Side-chain edits in a nanobody modelled against a Bradyrhizobium heme-binding protein

The surface covered by the binder lay on a heme-binding protein from an unclassified Bradyrhizobium. It comprised one face of the C-terminal helix, a neighbouring strand and nearby loops, and mixed nonpolar side chains with charged ones. All structures and binding outcomes described here came from computation, and none was measured.

Target sequence: MSEQTRPLAYGVPITLSRAKELAGTAVNEATRRGWTFSIAITDPNGDLVYLERMDDTHLASWMIAIEKARTAARFRRPTKAFFDLVEAGRVYITTLTPGLVAVPGGVPIVEDGKIIGAIGTSGGTGEQDEIVALSAVASLT

Starting nanobody sequence: QVQLVESGGGLVQPGRSLRLSCAASGYSLLFLELAWYRQAPGKQRELVASINDELITKYADSVKGRFTISRDNGKNTVYLQMNSLKPEDTAVYYCNVRLLDYWGQGTQVTVSS

Folding the sequences together gives this model.
């Protein structure tokens, strides 16, 4: 594999203040689209920093959002990557660690070229979850 | 403000090459799937090439072997190298971020004697 496909290194963990800002961006995007989600932000190890559950989202969403963020942080890649592998028939990938989530909506948070945490979103379809997560992370400057 | 700006289009003779660029501002392309589409007069917009964040590419059959999509995450830019251009490649070429449904304004490519 080329050096361009190597996972990014871990950096200094996201602060609570930064996590709240990012979650706010995700909530704003969800609101503009008429969607409700749980939004979880973790540190690089996948430990929870901030959780926000929007009203009227389904009650499983907060646990799923946390596990999506943890998966993205620990594997240093969007959970979409695991979804694609499972859709290609490689279902055994889901046994790599307990709680691995192979559904889109988990995305690493990157600052200065390093992973400082991850966001997880749940409440819609996998595509809707991923749109909100990607939009939030892509807007980070 | 999310913006995608295409450049590199123009009028060229058949058999020549062009390189299109699409630079993003207002957001990072890092984990996004990026694509080039084209639309010829009177036709539907069609996918030309795509590249995901793991550098996996797909191409329309009509351009395989002639066009190459690439990305430079450090420059926040996606490219389309178009070799051996044919009159049938004449179209407006658009840069696209697939899931977020962001589109550039397009750049005209005209392949004519």
């Amino acid at each position: 594999m080329s050096e361009q496909t190597r996972p990014l290194a871990y950096g200094v963990p996201i602060t609570l203040s930064r996590a709240k800002e990012l979650a706010g961006t995700a909530v704003n995007e969800a609101t503009r689209r008429g969607w409700t989600f749980s939004i979880a932000i973790t540190d690089p190890n996948g430990d929870l920093v901030y959780l926000e559950r929007m009203d009227d989202t389904h009650l499983a969403s907060w646990m799923i959002a946390i596990e999506k963020a943890r998966t993205a942080a620990r594997f240093r890649r969007p959970t979409k990557a695991f979804f694609d592998l499972v859709e290609a028939g490689r279902v055994y990938i889901t046994t790599l660690t307990p709680g691995l989530v192979a559904v889109p909506g988990g995305v690493p948070i990157v600052e200065d070229g390093k992973i400082i945490g991850a966001i997880g979103t749940s409440g819609g379809t996998g595509e809707q979850d991923e749109i909100v997560a990607l939009s939030a992370v892509a807007s980070l400057t | 403000q999310v913006q995608l700006v295409e450049s590199g289009g123009g009028l060229v003779q058949p058999g020549r090459s062009l390189r299109l660029s699409c630079a993003a501002s207002g957001y990072s392309l890092l984990f996004l799937e990026l694509a080039w589409y084209r639309q010829a007069p009177g036709k539907q917009r069609e996918l030309v090439a795509s590249i995901n964040d793991e550098l996996i590419t797909k191409y329309a059959d009509s351009v395989k072997g002639r066009f190459t999509i690439s990305r430079d995450n450090g420059k926040n830019t996606v490219y389309l190298q178009m070799n051996s251009l044919k009159p049938e490649d004449t179209a407006v070429y658009y840069c696209n971020v697939r899931l977020l449904d962001y589109w550039g304004q397009g750049t005209q490519v005209t392949v004519s004697s």

Residues were numbered sequentially along each chain, without an antibody numbering scheme. In the starting model, the binder's CDR1 ran from the end of the target helix to the strand, where its Leu30 rested on target Val110. CDR3 lay against the earlier turns of the helix, and Leu55 of CDR2 touched target Thr5. Each step edited the parent, meaning the best design so far, and was compared with it.

The first step changed Asp53 to Trp in CDR2, where the aspartate had only grazed target Pro78. The modelled interface improved, and the edit was carried forward. Trp53 packed against both Arg77 and Pro78 of the target loop. An indole offers a broad, flat face to a proline ring and an arginine side chain, so it probably covered surface that the short carboxylate had left open.

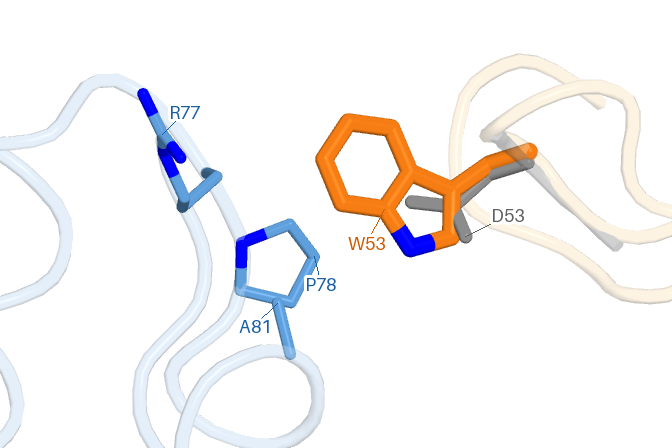
Asp53 to Trp beside target Arg77, Pro78 and Ala81, with the old side chain in gray, the new one in orange and target residues in blue. These views use one predicted model apiece and draw its polar contacts as dashes; the discussion ignores those that don't recur across predictions.

The second step changed Tyr27 to Thr in CDR1. The tyrosine had rested on target Ala138, near the end of the helix. Predicted binding was unchanged, and the parent was retained. Thr27 formed a hydrogen bond to the backbone of Ala138, which may have made up for the lost ring contact.

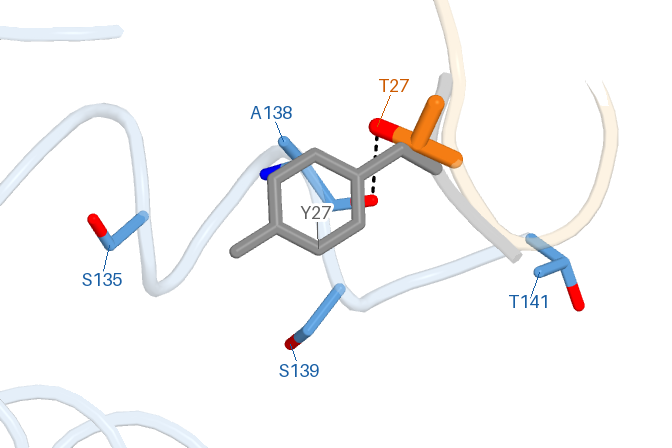
Tyr27 to Thr near target Ser135, Ala138, Ser139 and Thr141.

The third step changed Trp53 to Glu, replacing the ring that lay on target Arg77 and Pro78. This edit was predicted to be deleterious and was discarded. Glu53 made no lasting contact with the target, despite the nearby arginine. With both acidic residues inferior to tryptophan, this site appeared to reward packing more than a complementary charge.

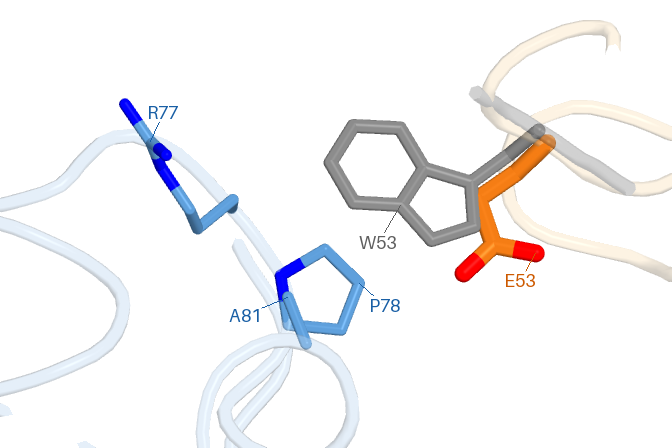
Trp53 to Glu beside target Arg77, Pro78 and Ala81.

The fourth step combined Leu32 to Gln in CDR1 with Leu99 to Lys in CDR3. Leu32 had touched target Leu134, and Leu99 had lain along Glu127, Glu130 and Ile131. The variant underperformed in silico and was set aside. Gln32 still reached Leu134, while Lys99 formed a salt bridge with Glu127 and packed on Leu134 in place of its former partners. An exposed ion pair may have been too little return for two leucines, although the cost could not be assigned to either edit.

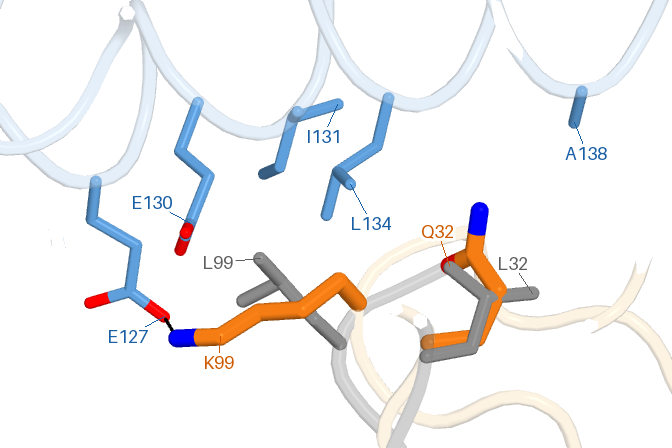
Leu32 to Gln and Leu99 to Lys along target Glu127, Glu130, Ile131 and Leu134.

The fifth step paired Leu32 to Asn with Leu100 to Ile. Leu32 had contacted target Leu134, and Leu100 of CDR3 had spanned Ile131, Leu134 and Ser135. The modelled interface deteriorated, so neither edit was kept. Asn32 scarcely reached Leu134, and Ile100 held only Ile131. Asparagine is short and polar, and isoleucine branches closer to the backbone than leucine, so either could have thinned the nonpolar cover over the helix.

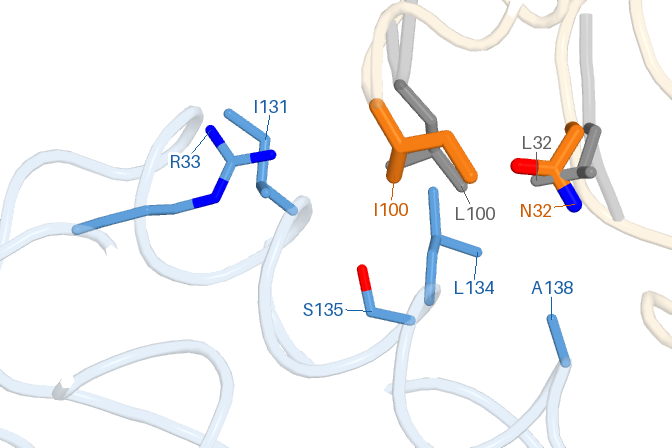
Leu32 to Asn and Leu100 to Ile facing target Ile131, Leu134 and Ser135.

The sixth step changed Leu32 to Trp alone, again at the contact with target Leu134. Predicted binding was greatly reduced, and the parent stood. Trp32 packed on Leu134 and Ala138, but the backbone-to-backbone hydrogen bond between binder Ser28 and target Ala138 disappeared. The bulky ring probably displaced CDR1 from the end of the helix, at a cost that the added packing could not repay.

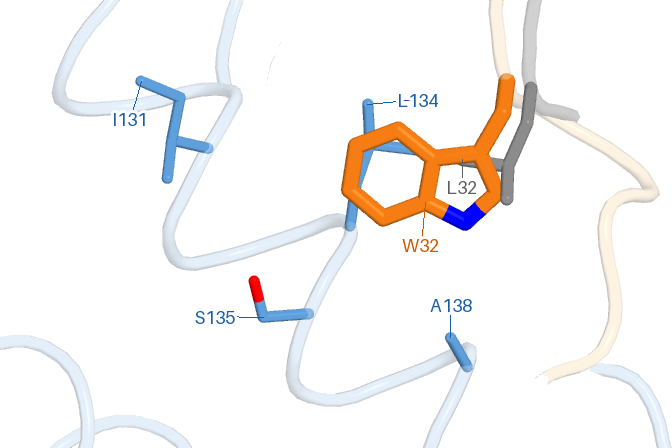
Leu32 to Trp near target Ile131, Leu134, Ser135 and Ala138.

The seventh step changed Phe31 to Trp in CDR1. The phenylalanine had occupied a nonpolar patch formed by target Pro78, Val107, Pro108 and Val110. This variant outperformed the parent in silico and replaced it. Trp31 kept those partners, extended to Leu8 and Arg77, and formed a hydrogen bond to the backbone of Pro108. The patch seemingly had room for a larger ring, and the indole NH supplied a donor that phenylalanine lacks.

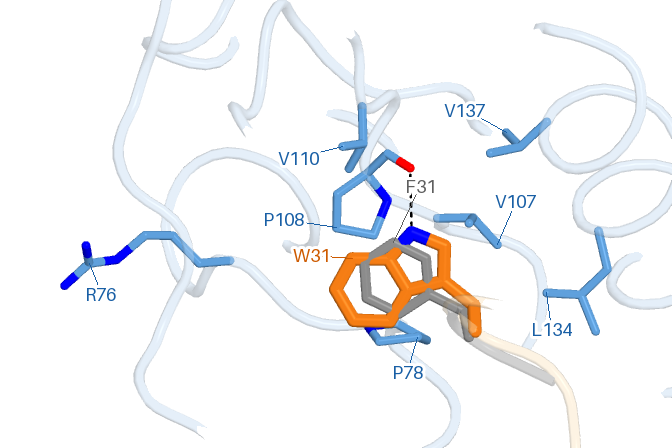
Phe31 to Trp among target Pro78, Val107, Pro108 and Val110.

The eighth step changed Trp31 to Thr together with Tyr102 to Asn in CDR3. Trp31 had filled the patch between the target's loop and strand, whereas Tyr102 had merely brushed target Ser135. The modelled interface deteriorated sharply, and both edits were dropped. Thr31 touched only Pro108 and Val110, Asn102 had no stable partner, and the binder shifted on the target. Its Gln1 and Val2 gained contacts with target Ala138, Ser139 and Leu140, while Ser28 lost its backbone hydrogen bond and Leu30 and Leu32 lost their packing. Removal of the large anchoring ring was the likelier cause, though it was not tested alone.

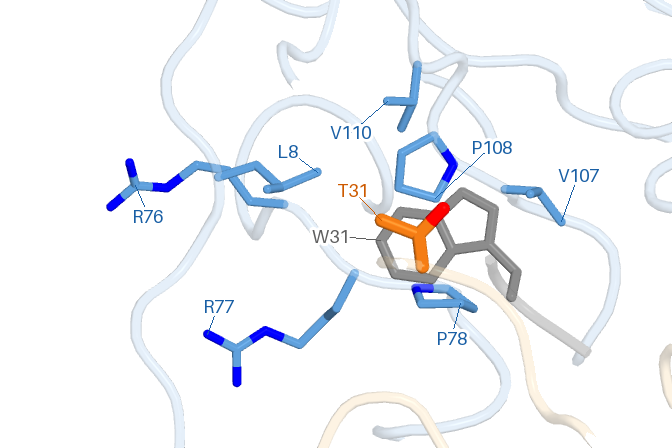
Trp31 to Thr near target Arg77, Pro78, Val107, Pro108 and Val110.

The ninth step changed Tyr27 to His and Ser28 to Gly. Both old residues had engaged target Ala138, the first by packing and the second through its backbone. The pair was predicted to be deleterious and was not adopted. His27 lay on target Leu140 and Thr141, and Gly28 kept only a marginal contact with Ala138. Elsewhere, binder Val2 met Ala138 and Tyr102 formed a hydrogen bond to Ser135. Glycine's flexibility may have loosened the loop and cost it the backbone bond, but the histidine could also have contributed.

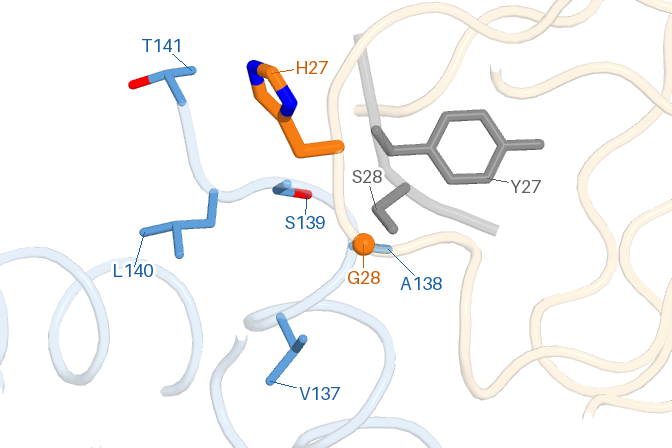
Tyr27 to His and Ser28 to Gly near target Ala138, Leu140 and Thr141.

The tenth step changed Ser28 to Asn, at the backbone hydrogen bond to target Ala138. The edit was predicted to be neutral, leaving the parent in place. Asn28 preserved the bond and added packing on Ala138. Because the bond used main-chain atoms, it could presumably survive a modest change of side chain.

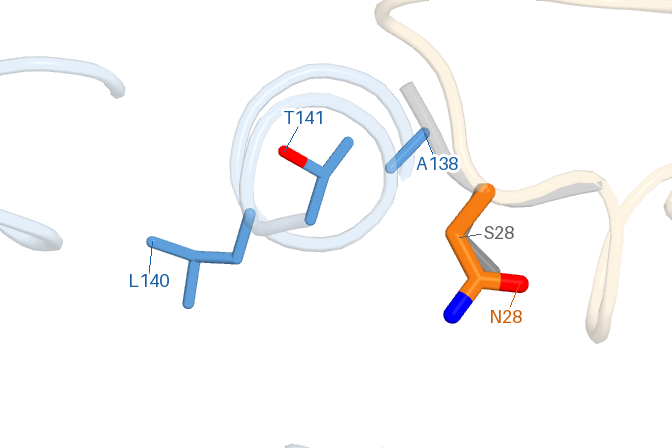
Ser28 to Asn beside target Ala138, Leu140 and Thr141.

The eleventh step changed Glu54 to Gln, at a CDR2 position with no persistent target contact. Predicted binding stayed about level, and the edit was not kept. Gln54 likewise found no partner, and the neighbouring Leu55 lost its contact with target Thr5. Neither the charge nor that peripheral contact seemed to matter much.

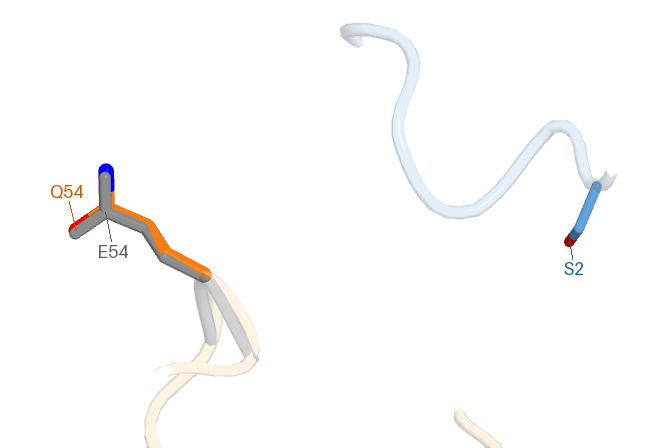
Glu54 to Gln, shown with target Ser2.

The twelfth step combined Tyr27 to Thr with Ser28 to Asn, replacing the ring on target Ala138 and the residue bonded to its backbone. Predicted binding was improved, and this variant became the parent. Asn28 kept the backbone bond and packed on Ala138, Thr27 lightly touched Ala138 and Thr141, and binder Leu55 left target Thr5. Each edit had been neutral alone, although Thr27 had been tested before Trp31 was present. The smaller residue at 27 may have let Asn28 settle better, but the contacts did not clearly explain the gain.

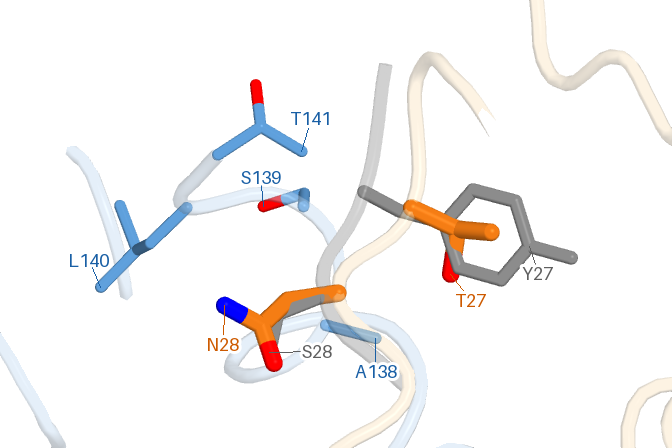
Tyr27 to Thr and Ser28 to Asn near target Ala138, Ser139, Leu140 and Thr141.

The thirteenth step changed Arg98 to Lys and Leu99 to Lys in CDR3. Arg98 had made no regular contact, while Leu99 had packed along target Glu127, Glu130 and Ile131. The variant performed about as well as the parent in silico and did not replace it. Lys98 remained unengaged, and Lys99 formed a salt bridge with Glu130 but also approached the positively charged target Lys80. Attraction, repulsion and lost packing may have roughly cancelled. This result also suggested that Gln32 had contributed to the decline in the fourth step, though the parents differed.

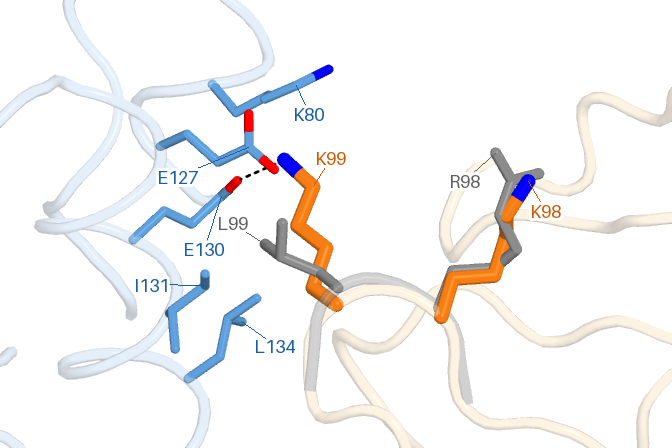
Arg98 to Lys and Leu99 to Lys near target Lys80, Glu127, Glu130 and Ile131.

The fourteenth step changed Leu32 to Phe and Tyr102 to Phe. The leucine had packed on target Leu134, and the tyrosine had only skimmed Ser135. Predicted binding was reduced, and the edits were discarded. Both new rings reached target Ala138, and Phe32 retained Leu134. Binder Thr27 gained a hydrogen bond to the Ala138 backbone and Trp53 gained contact with target Ala81, but Asn28 lost both its bond and its packing. The resemblance to Trp32 suggested that an aromatic ring here crowded CDR1, although Phe102 might have shared the responsibility.

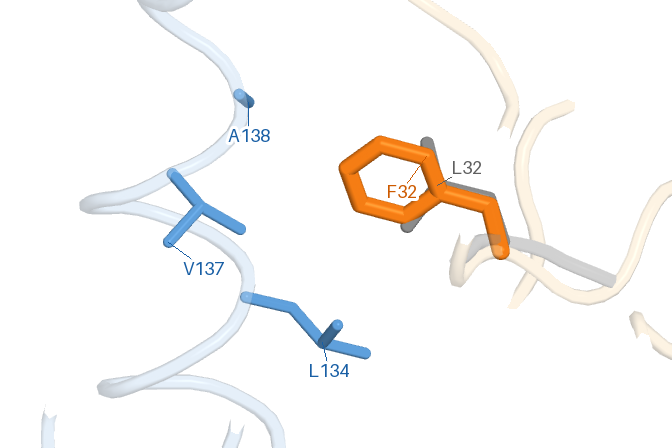
Leu32 to Phe beside target Leu134, Val137 and Ala138.

The fifteenth step changed Asn28 to Glu, where the asparagine had both packed on target Ala138 and bonded to its backbone. The variant underperformed in silico and was rejected. Glu28 kept both interactions and also reached Thr141, so the contacts did not account for the decline. One possibility was that a negative charge was poorly suited to the carbonyl-rich end of the helix.

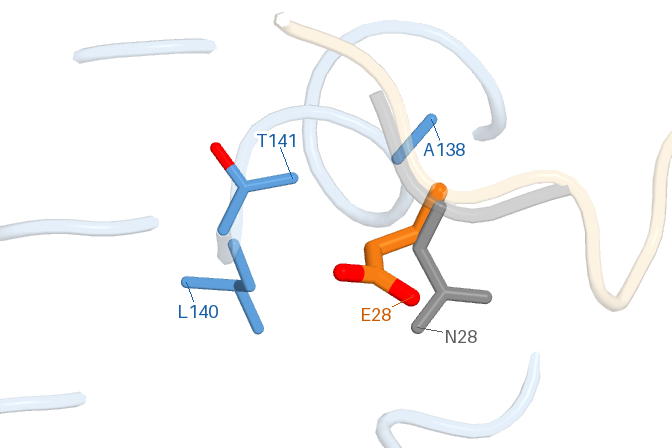
Asn28 to Glu near target Ala138, Leu140 and Thr141.

The best design overall was that of the twelfth step, carrying Tyr27 to Thr, Ser28 to Asn, Phe31 to Trp and Asp53 to Trp. It far outperformed the starting nanobody in silico, and its interface was predicted with confidence.

Final nanobody sequence: QVQLVESGGGLVQPGRSLRLSCAASGTNLLWLELAWYRQAPGKQRELVASINWELITKYADSVKGRFTISRDNGKNTVYLQMNSLKPEDTAVYYCNVRLLDYWGQGTQVTVSS

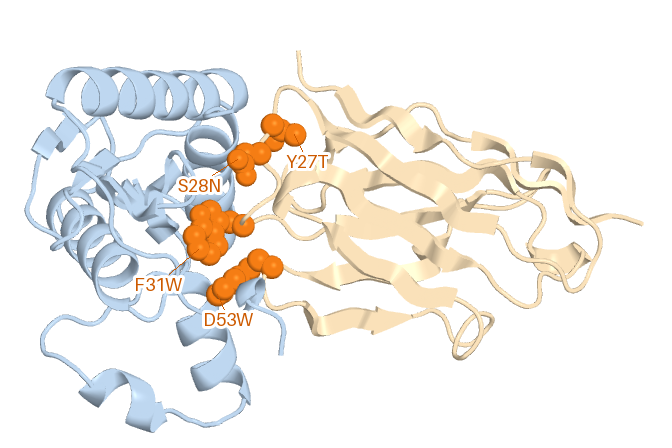
The whole final complex, with the target in pale blue, the binder in pale orange and the side chains that differ from the start as orange spheres.

Taken together, the predictions favored tryptophan at two binder positions: at 31, covering target Pro78, Val107, Pro108 and Val110 and bonding to the Pro108 backbone, and at 53, lying on Arg77 and Pro78. They favored medium-sized nonpolar residues along the helix, with Leu32 on target Leu134 and Leu100 across Ile131, Leu134 and Ser135. Binder Leu99 also lay on the helix, where lysine brought no predicted gain, and Leu30 on target Val110 was never varied. At the helix end, the preferred arrangement was a small, uncharged pair, Thr27 and Asn28, with the backbone bond from position 28 to target Ala138 intact. The predictions argued against acidic residues at 28 and 53 and against bulk at 32. On the weaker evidence of paired edits, they also disfavored a small residue at 31, polar residues at 32, isoleucine at 100 and glycine at 28.